User: The target is a pyridoxamine 5'-phosphate oxidase N-terminal domain-containing protein from Candidatus Tectomicrobia: MAVPIPESHMRLLTEPIIAHLATIMPDGRPQVNPVWCDYDGTNVRVNAADDRQKSRNMVKRHYATVFLADGPYFWMEIRGRVIDVTKDGAMDHMHVMAKKYTGRDRYTPLREGETRVMYTIDPERVVVFGS

My starting nanobody is: QVQLQESGGGLVQAGGSLRLSCAASGQTSSIFVMGWFRQAPGKEREFVALIRLRIGKTYYADSVQGRFTISRDNAETTVYLQMNSLKPEDTAVYYCAAGVYSSLTKKEDYDYWGQGTQVTVSS

Here is the predicted structure of the unmutated complex.
């Protein structure tokens, strides 16, 4: 059951703000990486190559936190559950991400044969700071 | 490790209905999709239906669209296939499958399989 994103902080999801994604390593320790993200009106979506550690983390231990900040005094933490993992439309989603973050219409894969996966994260708790 | 147990197969006359069940046990938090495939004698195993367990979105093979309905229990560990308006062409062994990637209809993309349950539709 997705918690709504406060209107006061919605721009952190819609503007090209680099998100920091925290996932759970096999030993229970956090891993944190910068990622592109977007918001579909209910859930946060992130995209990653299928062979990355964060990708394995989100499948095996399906909790993730998305942190977005515009400086130290305006930020949002989204504590969520990974509810969907799909390759279907994942490259199209990367093109959307490239447009959002770089202005280009198409994403150029970093490696030949890269497999993209879209991870859908259901917000369970949202904490905000600033005004 | 995930184990899948099918039930509900049997013999039914054309036009009848059956409901299949598949219960997942073990490390079920690592699966995101469950579905059904079927295999008739002498044919390849083919996709029937899938459900994205946590979001409830469903997909169907064209041959069963409108006649079959896949659903899930509240715990998201059991799926059902309600088969209505059955035809002799639906006769097959039905296999439950589970995996990670929710949109894929190919058998190679599923990590776990049940042993199968026979559905026979007499004319």
């Amino acid at each position: 059951m997705a918690v709504p994103i406060p209107e006061s902080h919605m721009r952190l999801l819609t503007e090209p703000i680099i998100a920091h994604l925290a996932t759970i390593m096999p030993d229970g320790r956090p891993q944190v990486n910068p990622v592109w993200c977007d918001y579909d009106g209910t859930n946060v979506r992130v995209n990653a190559a299928d062979d990355r550690q964060k990708s394995r983390n989100m499948v095996k231990r399906h909790y993730a936190t998305v942190f977005l900040a515009d400086g130290p005094y305006f930020w949002m933490e989204i504590r969520g559950r990974v509810i969907d993992v799909t390759k279907d439309g994942a490259m199209d989603h990367m093109h959307v991400m490239a447009k959002k973050y770089t202005g280009r219409d198409r994403y150029t894969p970093l490696r030949e044969g890269e497999t993209r996966v879209m991870y859908t994260i259901d917000p369970e708790r949202v904490v905000v700071f600033g005004s | 490790q995930v184990q899948l147990q099918e039930s509900g197969g049997g013999l039914v006359q054309a036009g009848g209905s059956l409901r299949l069940s598949c219960a997942a046990s073990g490390q079920t938090s690592s699966i995101f999709v469950m579905g059904w495939f079927r295999q008739a004698p002498g044919k390849e195993r083919e996709f029937v239906a899938l459900i994205r367990l946590r979001i409830g979105k469903t997909y169907y093979a064209d041959s069963v669209q409108g006649r079959f309905t896949i659903s899930r229990d509240n715990a998201e560990t059991t799926v059902y296939l309600q088969m209505n308006s059955l035809k002799p062409e639906d006769t097959a062994v039905y296999y439950c499958a589970a995996g990670v990637y929710s949109s894929l209809t190919k058998k190679e993309d599923y990590d776990y399989w049940g042993q199968g349950t026979q559905v026979t539709v007499s004319s």

Where do they meet?

Advisor: The site covers the target's strand from R81 to T86, the adjoining K87 and D88, and nearby V59, K60, H62 and V117. Numbering is sequential along each chain, without an antibody scheme. All structures and binding outcomes here are computed predictions, not measurements.

User: What do S29V in the binder's CDR1 and R54K in CDR2 do?

Advisor: Together they are expected to help, and they enter the baseline. Position 29 trades a backbone hydrogen bond to target H62 for packing against it. K54 hydrogen-bonds to H62, giving up arginine's bond to the target's V82 backbone. Binder S30 also gains contact with target V59, and framework E76 forms a salt bridge with target R81. Neither replacement can be credited alone.

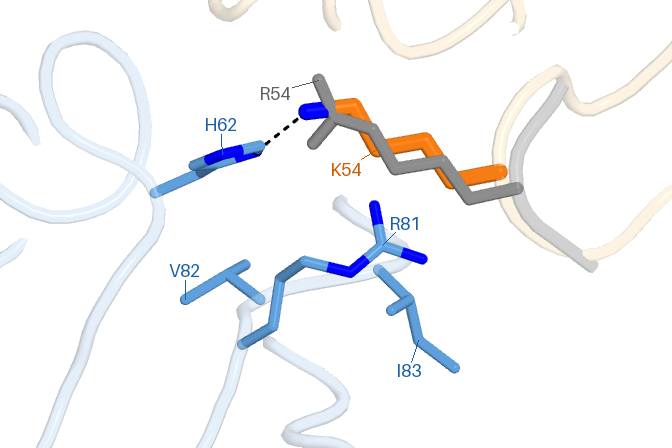
R54K beside target H62, R81 and I83, with the old side chain gray, the new one orange and target residues blue. Each close-up shows one of several predicted models, with close polar atoms joined by dashes; the text counts only contacts that most of the models share.

User: What about K54R with I55E next door?

Advisor: That pair is predicted to be very damaging, leaving no reliable placement for the nanobody. Arginine is accommodated in the starting design, so I suspect the glutamate, which puts a charge where binder I55 rests against hydrophobic target I83.

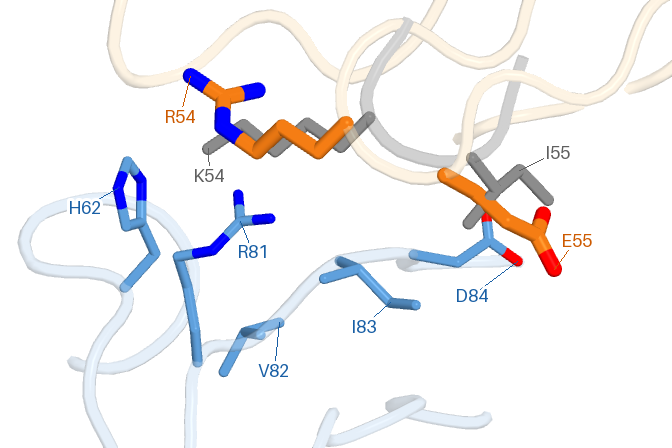
K54R and I55E near target H62, R81, I83 and D84.

User: And V29D with K54Y?

Advisor: This round is expected to hurt. D29 still touches target H62 and Y54 still touches I83, but lysine's hydrogen bond to H62 disappears. So do binder S30's contact with V59 and binder E76's salt bridge, which may add to the cost.

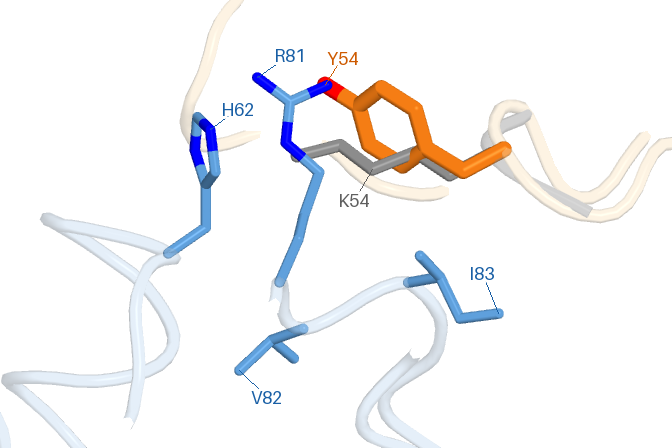
K54Y among target H62, R81, V82 and I83.

User: How about F32H in CDR1 with S102G in CDR3?

Advisor: They are expected to hurt badly, and no dependable complex emerges. In the baseline, F32 covers target V59 and V82 through V85, while S102 pairs backbones with V85 and hydrogen-bonds to T86. Histidine's polarity or glycine's flexibility could be responsible.

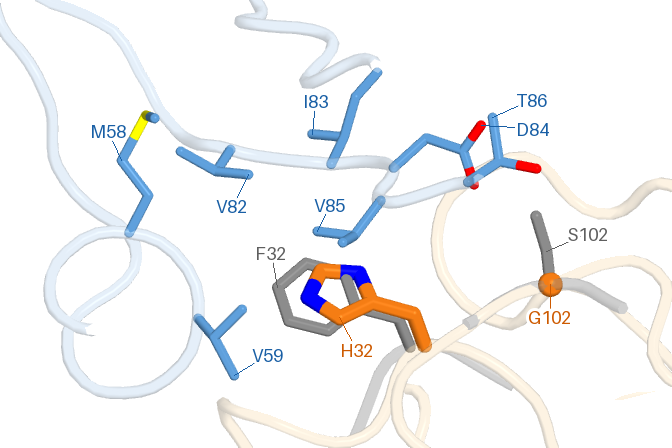
F32H and S102G with target V59 and V82 through T86.

User: What does S102K do alone?

Advisor: It is predicted to be highly damaging. The hydrogen bonds to target V85 and T86 go, and the lysine lies against K87 instead. A long side chain probably cannot fit where the two backbones come so close.

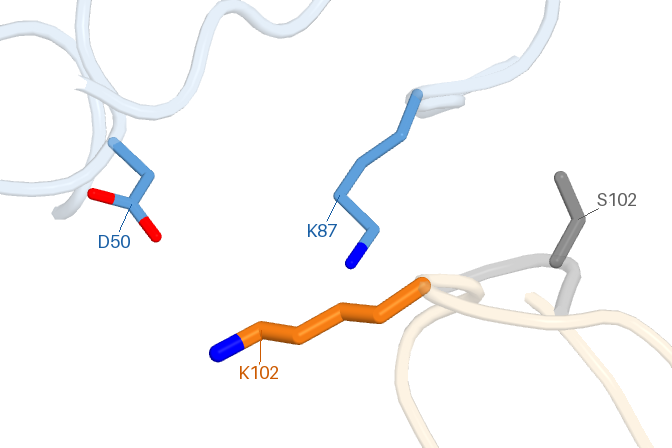
S102K near target D50 and K87, with the old binder laid onto the new pose.

User: Suppose I combine S30D and K54D.

Advisor: These are expected to hurt greatly, with no clear binding arrangement. Baseline S30 touches target V59 and K60, and K54 bonds to H62. An acid at 54 might seem to suit target R81, but aspartate may be too short to keep lysine's contacts. Either replacement could be at fault.

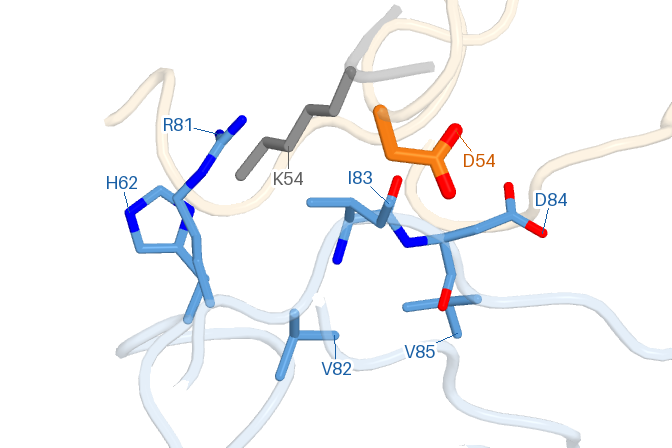
K54D laid onto the earlier design's pose, near target H62, R81 and I83.

User: What about S103D in CDR3?

Advisor: It is predicted to be strongly advantageous and joins the baseline. Serine only grazes target D88, whereas aspartate sits against T86 and hydrogen-bonds to the backbone of K87 and D88. Binder L104 also gains contact with K87. Backbone amides make good partners for a carboxylate, apparently outweighing repulsion from D88's side chain.

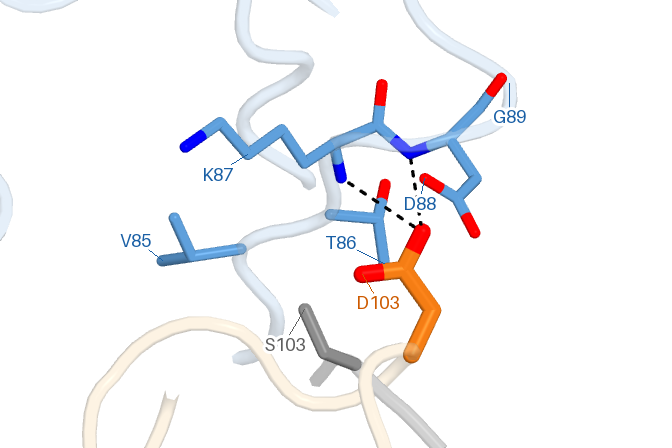
S103D alongside target T86, K87 and D88.

User: And proline there, D103P?

Advisor: Proline is expected to hurt a great deal. It touches target D88 but cannot make aspartate's hydrogen bonds, and binder L104 loses K87. A new backbone hydrogen bond from binder S102 to target T86 does not appear to compensate.

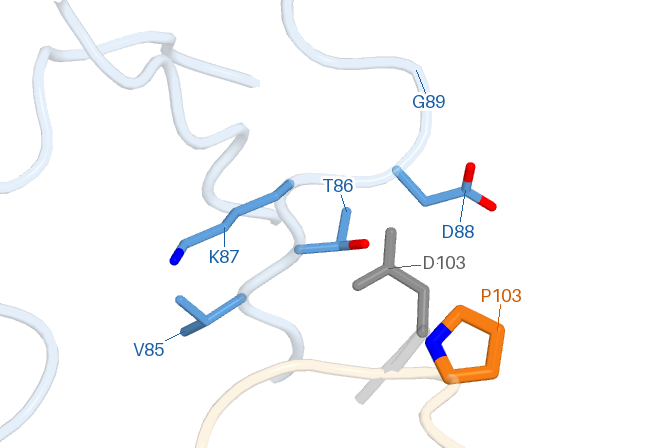
D103P alongside target T86, K87 and D88.

User: What happens with I55Y and S102H?

Advisor: This round is predicted to be severely damaging, and the nanobody's position becomes uncertain. Baseline I55 touches target I83, while S102 now bonds to D84 and V85. Both replacements introduce rings, which may crowd the strand.

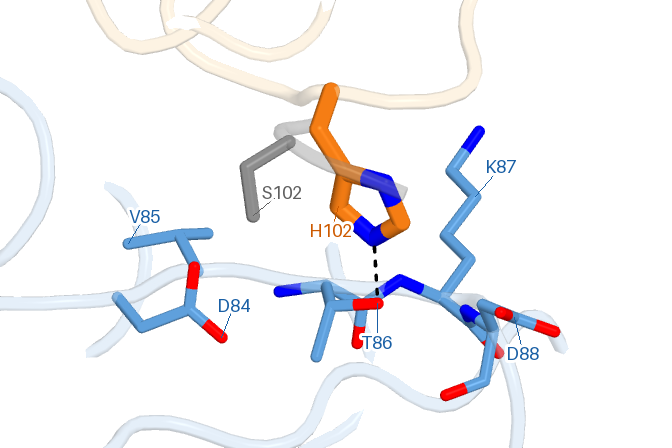
S102H by target D84, V85 and T86.

User: What if I shrink a side chain with F32A?

Advisor: That is expected to hurt sharply, with no credible complex remaining. Alanine's methyl cannot span the target's V59, V82, I83 and V85 as the ring does, suggesting that F32 is a hydrophobic anchor.

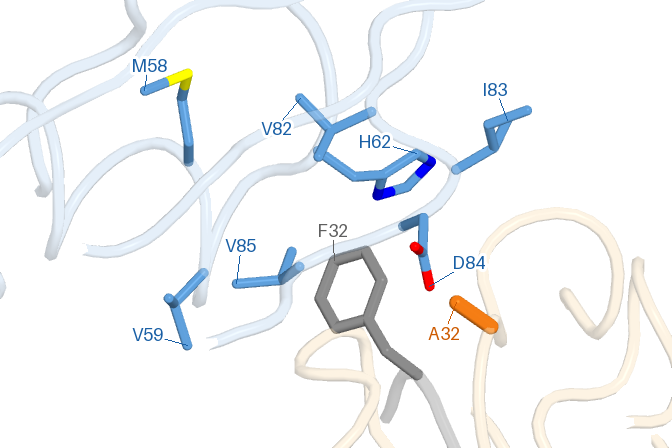
F32A facing target V59 and V82 through V85.

User: And enlarging one in CDR1, with S30L?

Advisor: Leucine is predicted to be very damaging. It keeps serine's contact with target K60 but loses V59, and binder E76 parts from target R81. The extra bulk may shift the nanobody, though these contacts hardly explain so large an effect.

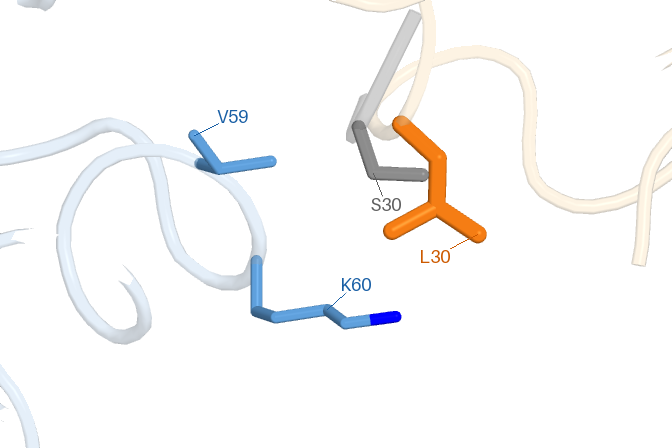
S30L next to target V59 and K60.

User: How does F32Y fare with S102H?

Advisor: The combination is expected to hurt considerably. Y32 retains the ring's packing and adds hydrogen bonds to the target backbone at M58 and V59. However, H102 loses serine's bonds to D84 and V85, and binder D103 loses part of its hold on T86 and K87. That points toward histidine, although tyrosine's own effect is unknown.

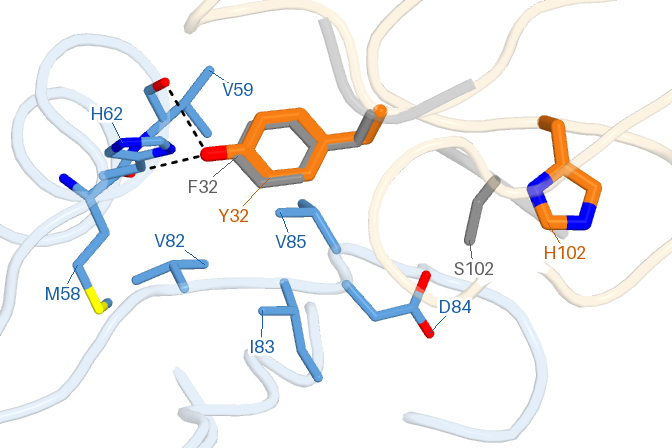
F32Y and S102H with target M58, V59, D84 and V85.

User: What about R52G in CDR2 with S102T?

Advisor: This pair is predicted to be advantageous and is carried into the baseline. R52's salt bridge to target D84 goes, but binder K57 forms one instead. T102 keeps the hydrogen bond to D84 and the backbone pairing with V85, and adds packing against D84. Binder S30 and F32 lose contact with V59 and D84, respectively. Threonine plausibly fits because it stays small and keeps a hydroxyl, but the benefit cannot be assigned to either replacement.

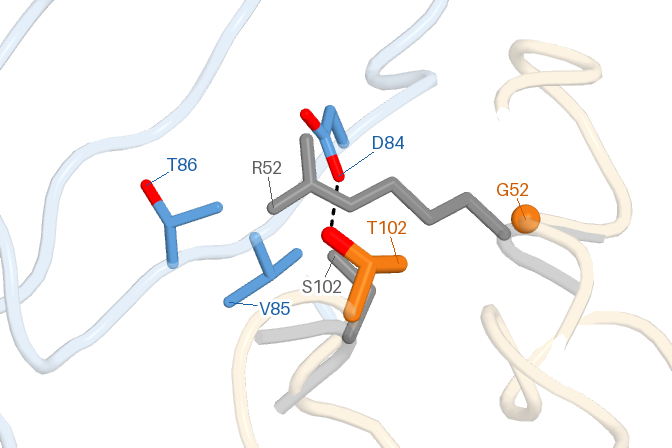
S102T and R52G around target D84, V85 and T86.

User: What do Y101D and L104Y do in CDR3?

Advisor: They are expected to hurt substantially, yielding no trustworthy pose. Baseline Y101 lies across target V85, K87 and V117, and L104 touches K87. Aspartate would give up that broad aromatic surface, while tyrosine at 104 may also fit poorly.

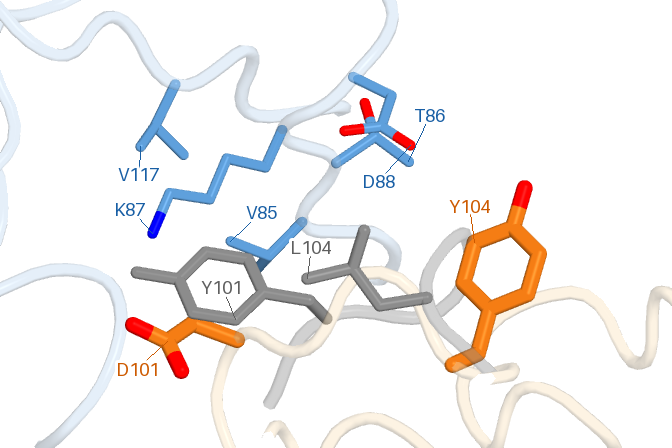
Y101D and L104Y laid onto the earlier design's pose, near target V85, K87 and V117.

User: And Y101Q by itself?

Advisor: It too is predicted to be highly damaging, with no settled placement. Glutamine is neutral, so unwanted charge cannot be the explanation. Losing the ring over the target's two valines is the likelier cause.

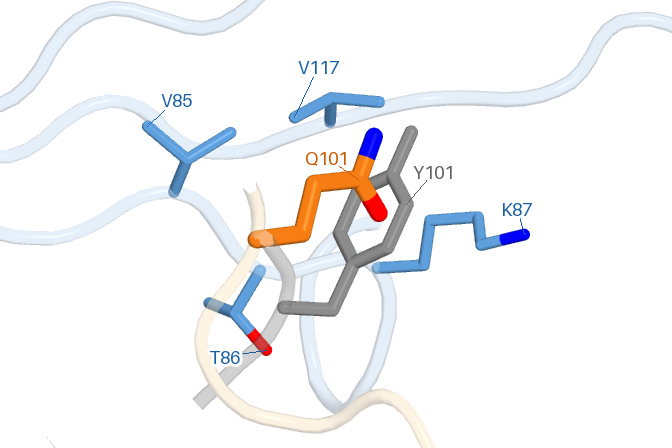
Y101Q facing target V85, K87 and V117.

User: What about D103S with L104I?

Advisor: This round is expected to hurt heavily. Neither new residue keeps a lasting contact, so the bonds to the target's K87 and D88 backbone vanish, along with leucine's packing and binder K57's salt bridge. That agrees with aspartate's earlier benefit, though isoleucine may contribute.

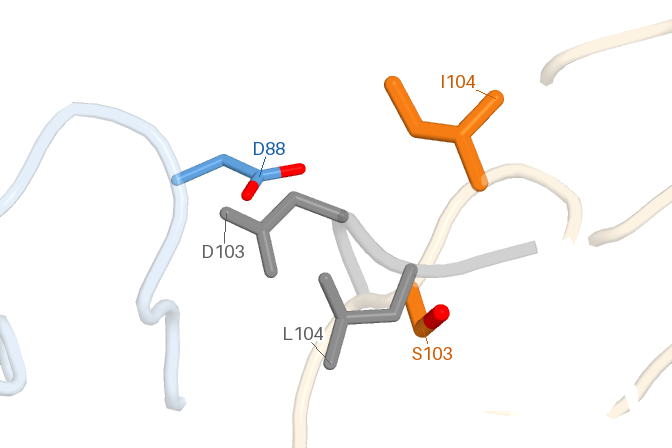
D103S and L104I near target D88, with the old binder laid onto the new pose.

User: Which design comes out best overall?

Advisor: The baseline carrying S29V, R52G, R54K, S102T and S103D, which has a confidently modelled interface and is predicted to bind far better than the start: QVQLQESGGGLVQAGGSLRLSCAASGQTVSIFVMGWFRQAPGKEREFVALIGLKIGKTYYADSVQGRFTISRDNAETTVYLQMNSLKPEDTAVYYCAAGVYTDLTKKEDYDYWGQGTQVTVSS

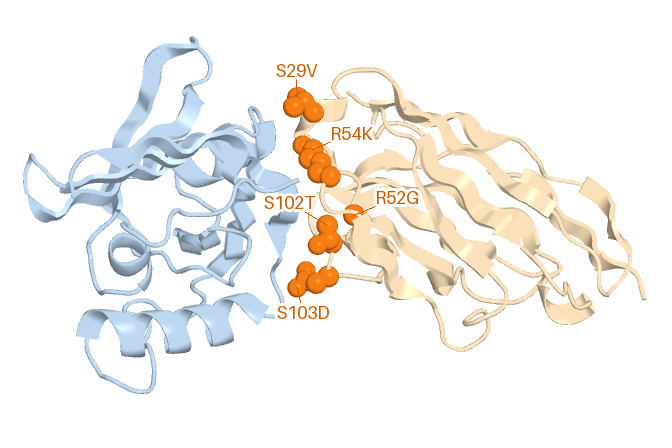
The whole final complex, with the target pale blue, the binder pale orange and side chains that differ from the start as orange spheres.

User: So what does this target want from a binder?

Advisor: The predictions favor aromatic rings at binder F32 and Y101, over the hydrophobic surface around target V85. They favor a small hydroxyl residue at 102, where the backbones pair, and aspartate at 103 to accept hydrogen bonds from the target's loop.

Around that core, the preferred binder keeps S30 small and uses V29, I55, V100 and L104 for packing. Its K54, K57 and E76 meet target H62, D84 and R81, respectively, though these polar contacts are not tested individually.

The predictions argue against removing either ring, adding bulk at 30 or 102, or putting proline at 103. Acids at 30, 54 and 55 also look unfavorable, but that evidence comes only from paired replacements.